The target is a C2H2-type zinc finger protein from Nosema, possibly a single domain of it.

Target sequence: MIFCLLCKKNLKNKNAWIAHENTDKHKENFSSSDLKTIFRINFISLIYKYNEFKDIVSIYKEFLQKYNLSFKMAGYKNLEEINLAENVAIRREGGIVYVKGFGNYFDEKREFKIEIKFNNLI

Starting minibinder sequence: SIEEAMERLKRIRQRLNKGLEAVLEGVSSEEVKEAIRQVYRAAFLAAYMILQRELHPELYEEELQQ

Predicted starting complex, target first:
């Protein structure tokens, strides 16, 4: 038995869960676009925290430790699927992807970013 | 347990709603208000996903091996 905490509904098995995720009822309560957007904004903000090229995987590990939210939970298939800001430079060396933010990161939602301490909430 | 997870999620919702009310009082732009509401909705959804993963880890086995 699988219980959907969001919709307060019992589901028979994993196949029923997958079908439930695609229902209008679940989608009314769950916005993947909201989660992707906020993940992206906070991830880019973390890139901009450093004043040097940093391994993108290292930045993601810091993000995961801070927010306990993986890119897969947010709905991304991989880190490359995340649309980075225009002023984020990408350098590929030896199979490692390095990123650095230049200038100002502009996004309307960034100005009203709320620092939520997930670890304290959970 | 289901009951514990439900109670934790309820408390998280209540905290987020109070925080949202407080932040919105200082905002006049409707566009800015909607951006803030989106952040709070996403925070709640992140909390939901974390608790759902704890309750039913079998739904998220691939992520546990990353």
């Amino acid at each position: 038995m699988i219980f959907c905490l969001l919709c307060k509904k019992n589901l028979k098995n994993k196949n029923a869960w997958i079908a439930h995720e695609n229902t209008d009822k679940h989608k009314e309560n769950f916005s993947s676009s909201d989660l992707k957007t906020i993940f992206r904004i906070n991830f880019i903000s973390l890139i901009y925290k450093y004043n040097e090229f940093k391994d993108i995987v290292s930045i993601y590990k810091e993000f995961l430790q801070k927010y306990n939210l993986s890119f897969k939970m947010a709905g991304y298939k991989n880190l490359e699927e995340i649309n980075l800001a225009e002023n984020v430079a990408i350098r590929r060396e030896g199979g490692i992807v390095y990123v650095k933010g230049f200038g100002n990161y502009f996004d309307e939602k960034r100005e009203f970013k709320i620092e939520i301490k997930f670890n304290n909430l959970i | 347990s289901i009951e514990e997870a439900m109670e934790r999620l309820k408390r998280i919702r209540q905290r987020l709603n109070k925080g949202l009310e407080a932040v919105l009082e200082g905002v006049s732009s409707e566009e800015v208000k909607e951006a803030i509401r989106q952040v709070y909705r996403a925070a709640f959804l992140a909390a939901y996903m974390i608790l759902q993963r704890e309750l039913h880890p079998e739904l998220y086995e691939e992520e546990l091996q990353q």

Every structure and binding outcome here came from computation rather than experiment.

The first variant, Ala46→Gln in the binder's second helix, was predicted to leave binding essentially unchanged. Alanine had rested against target Phe118, whereas glutamine lay against target Leu69 and hydrogen-bonded to the backbone of target Tyr67. Binder Arg53 meanwhile lost its contacts with target Asn68 and Met73, so gains and losses may have cancelled. The starting design remained the parent, the best design so far.

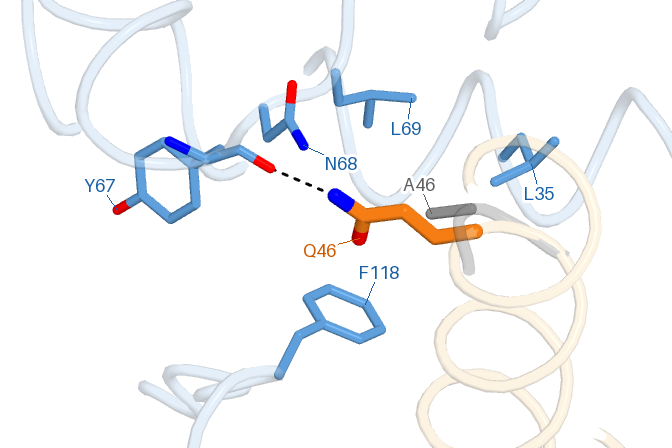
Ala46→Gln beside target Leu35, Tyr67, Asn68, Leu69 and Phe118, with the old side chain gray, the new one orange and target residues blue. Throughout, dashed lines are the polar contacts of just the one model drawn; the text follows the consensus of the predictions, so the two can differ.

Arg8→Leu, in the first helix, gave a large loss in predicted affinity and was discarded. Arginine had lain against target Ile122 and hydrogen-bonded to its backbone. The variant could not be placed reliably on the target, so the cause was uncertain, but this position may prefer a charged side chain to a hydrophobic one.

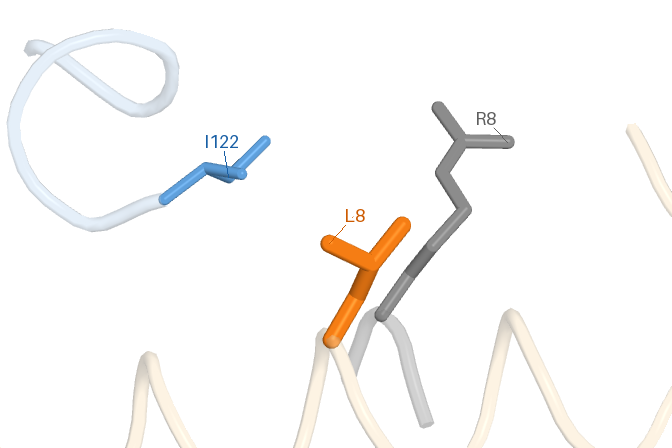
Arg8→Leu near target Ile122.

For Arg8→Lys, Gln38→Ser and His56→Tyr together, the predicted outcome was weaker binding. Lysine gave up the contact with target Ile122. Serine kept a hydrogen bond to target Asp34 but lost glutamine's packing there and its hold on target Lys109. Tyrosine preserved the loop histidine's contacts with target Ile2 and Phe3. No single swap could be blamed, and none was kept.

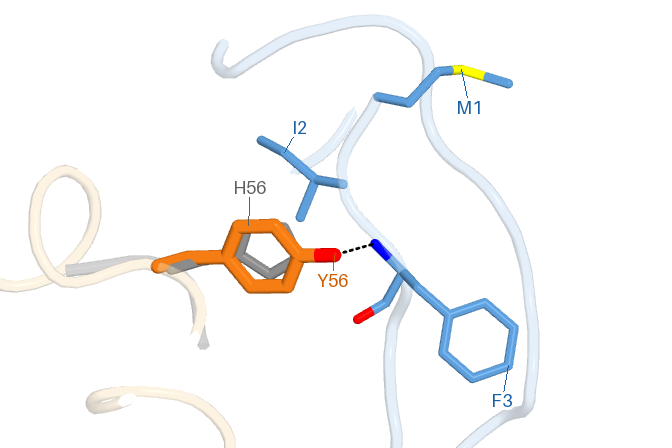
His56→Tyr beside target Met1, Ile2 and Phe3.

The modeled complex suggested that Leu59→Val, in the third helix, made little difference to binding. The shorter valine still touched target Ile2 but no longer reached target Trp17, and the binder also lost contacts with target Asn68. These losses were apparently tolerable, but the parent stood.

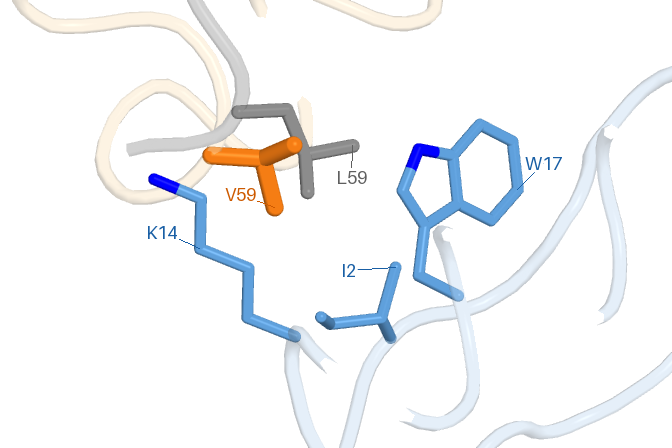
Leu59→Val with target Ile2, Lys14 and Trp17.

Glu31→Met, in the second helix, was judged neutral for predicted affinity and was not adopted. Neither side chain made lasting contact with the target, which probably explains why exchanging a charge for a hydrophobic group mattered so little.

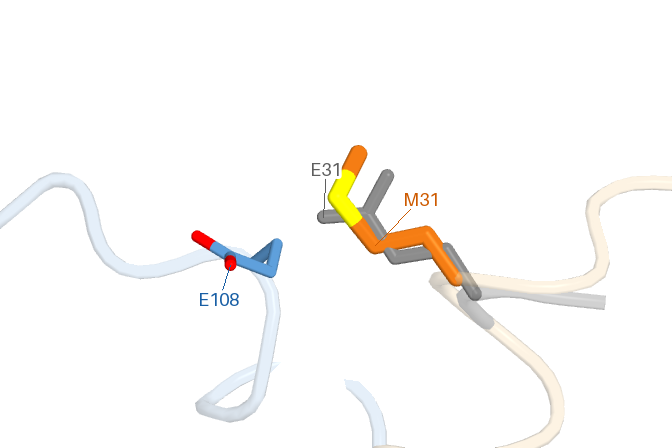
Glu31→Met near target Glu108.

The combination of Arg8→Lys, Val32→Glu and Val39→Ala was predicted to strengthen binding. Lysine again let go of target Ile122, and glutamate only grazed target Phe112, against which valine had packed. Alanine kept target Ile114 but lost target Ile38. These thinner contacts did not explain the gain, and no swap could be credited alone. Since lysine was tolerated, the lost arginine contact was unlikely to be the whole reason for the earlier result with leucine. All three swaps entered the new parent.

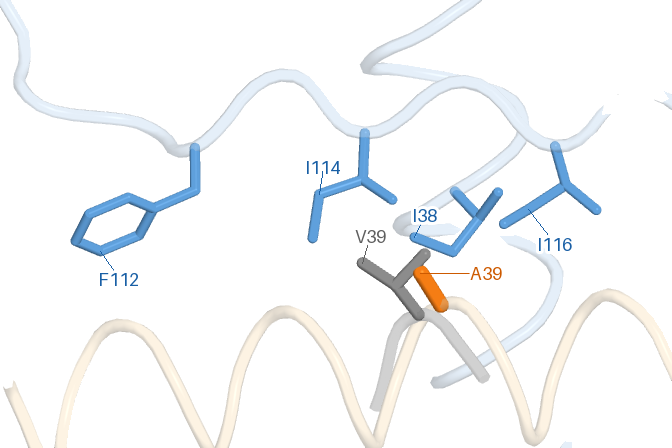
Val39→Ala among target Ile38, Phe112, Ile114 and Ile116.

Met49→Leu, in the second helix, brought a gain in predicted affinity. Both residues packed against target Phe30 and Met73, but branched leucine is less flexible and may have fitted this hydrophobic patch better. Elsewhere, binder Gln38 gained contact with target Ile38, while a few contacts lapsed, including binder Arg15's hydrogen bond to the backbone of target Asn120. Leu49 was carried forward.

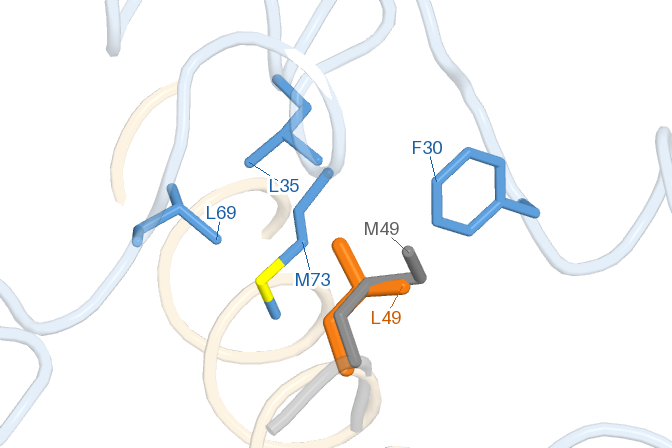
Met49→Leu among target Phe30, Leu35, Leu69 and Met73.

With Glu63→Asn, in the third helix, the predicted outcome was a large loss of affinity, and the parent was retained. Glutamate had touched target Ser70, Lys72 and Met73 in the starting design, but it had no stable partner in the parent, nor did asparagine in the variant. The binder shifted on the target, and its second helix lost contacts with target Leu35 and Ile38. Local contacts offered no explanation, although the missing negative charge may have mattered.

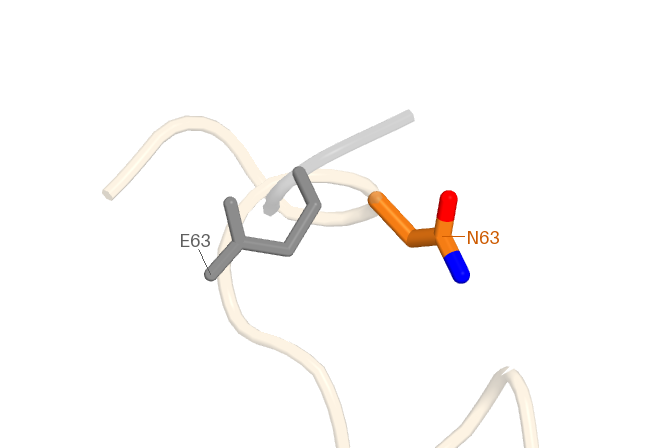
Glu63→Asn, with the old binder laid onto the new pose and no target residue close enough to draw.

Modeling suggested that Arg53→Lys, in the second helix, loosened binding. Lysine reproduced arginine's hydrogen bonds to target Asn68 and its packing against target Met73. Farther along the helix, however, binder Gln38 lost target Asp34 and Ile38. The helix may have sat slightly differently without arginine's longer, flat-ended side chain. Arginine stayed.

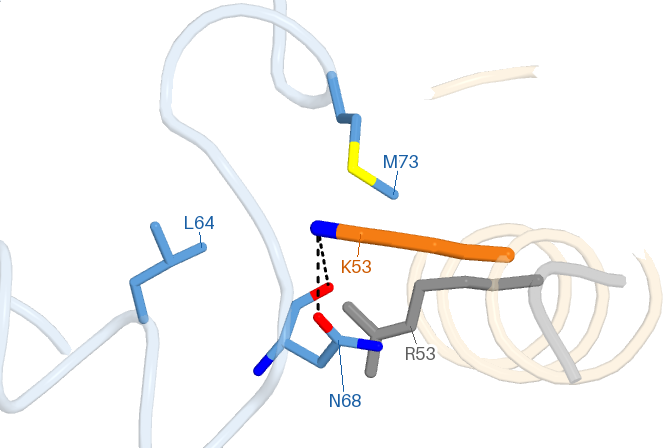
Arg53→Lys with target Leu64, Asn68 and Met73.

Leu49→Ile, Gln52→Asn and Arg53→Ser, tested together, also lowered predicted affinity and were dropped. Isoleucine kept target Met73 but exchanged target Phe30 for Leu35. Glutamine had hydrogen-bonded to the backbone of target Phe3 and Leu5 and lain against target Trp17, whereas asparagine, one carbon shorter, scarcely reached them. Serine lost the hydrogen bonds to target Asn68. Shortening two polar anchors was a plausible cause, though the swaps were not separated.

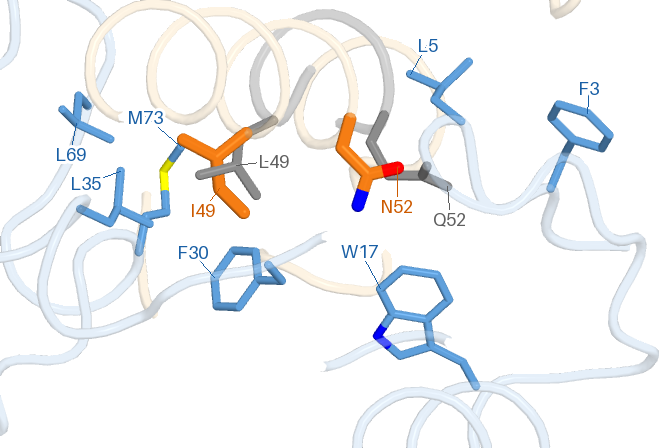
Leu49→Ile and Gln52→Asn near target Phe3, Leu5, Trp17, Phe30 and Met73.

A variant carrying Phe44→Ala, Tyr60→Asp and Glu61→Ala was predicted to bind more weakly. The binder's phenylalanine had packed against target Leu6 and its tyrosine against target Met73, and neither replacement maintained contact. Binder position 61 had no regular partner before or after. Binder Arg53 also lost part of its hold. Removing two aromatic rings from hydrophobic neighbors probably contributed, and the parent was kept.

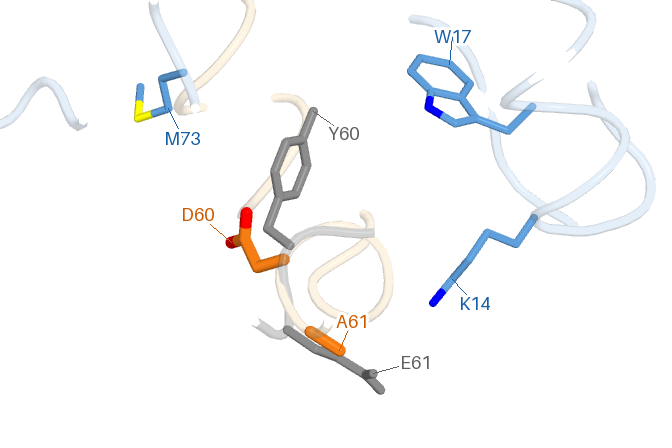
Tyr60→Asp and Glu61→Ala with target Lys14, Trp17 and Met73.

Leu16→Phe, Glu32→Asn and Tyr48→Glu together produced a steep fall in predicted affinity, leaving no dependable model of the complex. Of the replaced residues, only Tyr48 had consistently touched the target, at Leu5, Leu6 and Phe30. A carboxylate would suit that nonpolar patch poorly, although the other swaps could also have contributed. The variant was set aside.

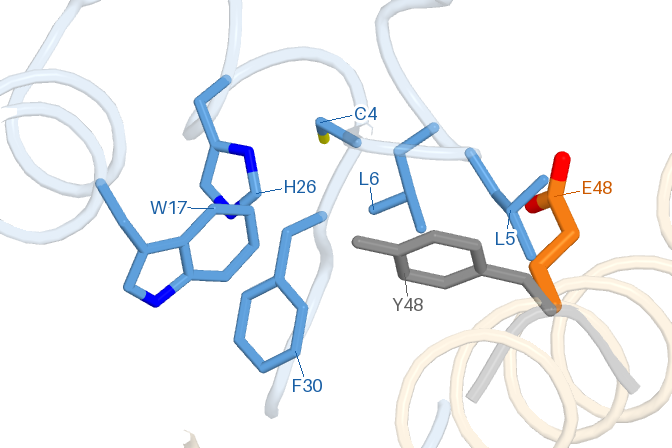
Tyr48→Glu near target Leu5, Leu6, Trp17, His26 and Phe30.

For Glu63→Arg, the prediction was a severe loss of affinity, again without a trustworthy binding arrangement. Glutamate had no persistent contact to lose, yet both of its replacements had fared badly. Each removed a negative charge in the vicinity of target Lys72, so a longer-range attraction was one possible explanation. Glutamate was retained.

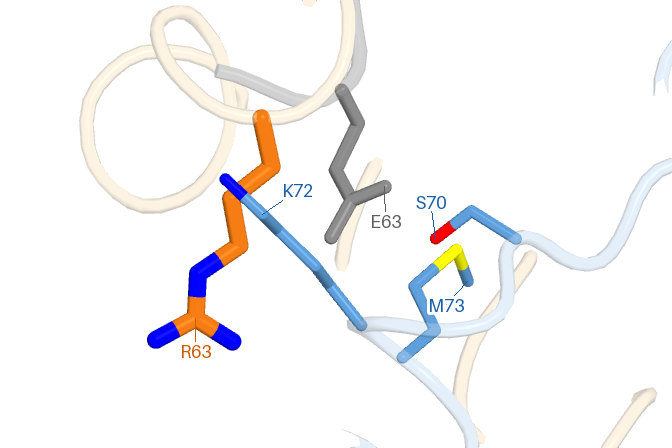
Glu63→Arg, with the variant laid onto the earlier design's pose, near target Ser70, Lys72 and Met73.

Modeling indicated that Ala42→Leu, in the second helix, greatly weakened binding. Alanine had nestled against target Leu35 and Ile38, while the variant found no convincing placement. Leucine suited these neighbors chemically but was probably too bulky for the space between the helices, and it was not kept.

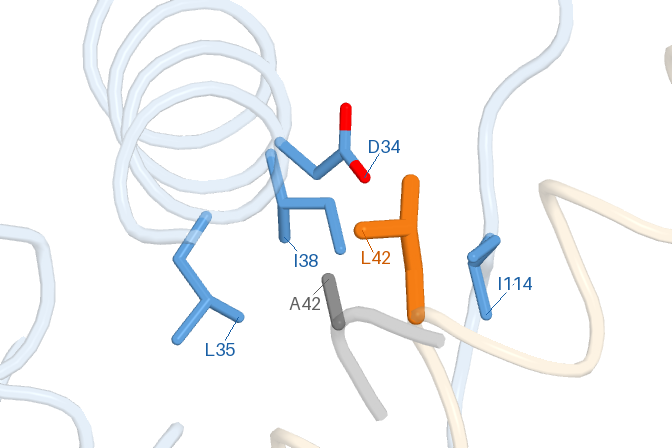
Ala42→Leu beside target Asp34, Leu35, Ile38 and Ile114.

The set of Glu32→Lys, Leu49→Ile and Leu55→Ile was judged a loss in predicted affinity. Lysine gained contact with target Phe112. Both isoleucines kept the leucines' partners, target Phe30 and Met73 for the first and target Leu5 for the second. Binder Arg53 lost its hydrogen bond to the backbone of target Asn68, but the contacts otherwise explained little. Isoleucine branches closer to the backbone and may have fitted less comfortably. The parent stood.

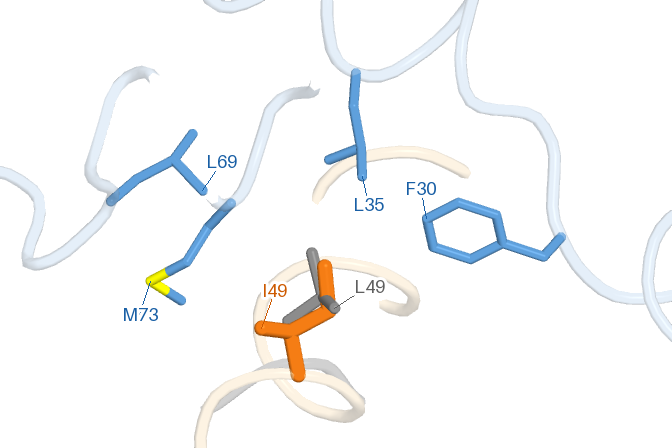
Leu49→Ile among target Phe30, Leu35, Leu69 and Met73.

Leu55→Ile, His56→Phe and Glu62→Trp together were predicted to leave binding about the same. Isoleucine this time lost target Leu5. Phenylalanine still packed against target Ile2 and Phe3 but lacked histidine's hydrogen bond. Tryptophan lay against target Lys72, which glutamate had only brushed, perhaps offsetting those losses. None of these swaps was adopted.

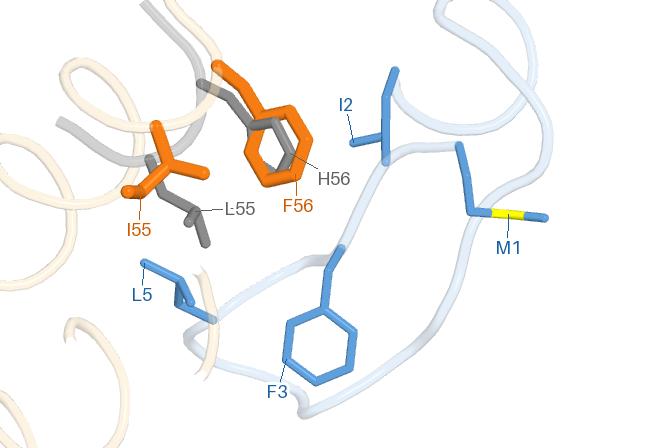
His56→Phe and Leu55→Ile beside target Met1, Ile2, Phe3 and Leu5.

The best design overall carried Arg8→Lys, Val32→Glu, Val39→Ala and Met49→Leu. It was predicted to bind far better than the starting design, with a confidently modeled interface.

Final sequence: SIEEAMEKLKRIRQRLNKGLEAVLEGVSSEEEKEAIRQAYRAAFLAAYLILQRELHPELYEEELQQ

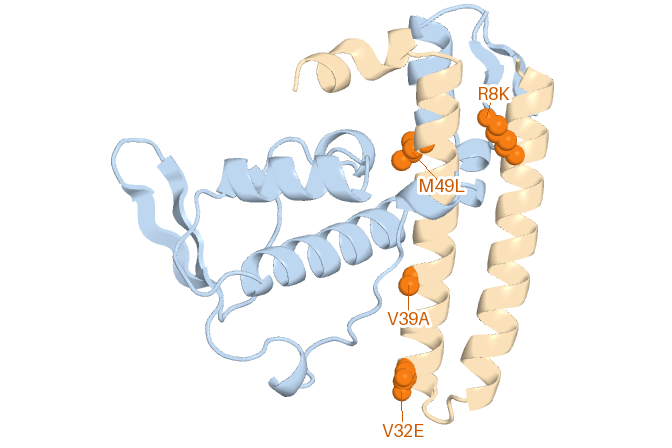
The final complex, with the target pale blue, the binder pale orange and side chains that differ from the start shown as orange spheres.

For this target, the predictions favored a binder whose second helix carried most of the interface. They favored a small alanine at binder position 42 against target Leu35 and Ile38, and leucine over methionine at 49 against target Phe30 and Met73. Combined swaps suggested, less firmly, keeping aromatic rings at binder positions 44, 48 and 60, facing target Leu5, Leu6, Phe30 and Met73.

Among polar residues, the preferred binder had arginine at 53 for target Asn68 and glutamine at 52 to reach the backbone of target Phe3 and Leu5, with Gln38 and Arg41 engaging target Asp34. Binder positions 31, 46 and 59 each tolerated the swap tried. The predictions argued against bulk at 42, leucine at 8, shorter polar anchors and, tentatively, a charge at 48. They also favored keeping binder Glu63, even though it had no lasting contact in the final model.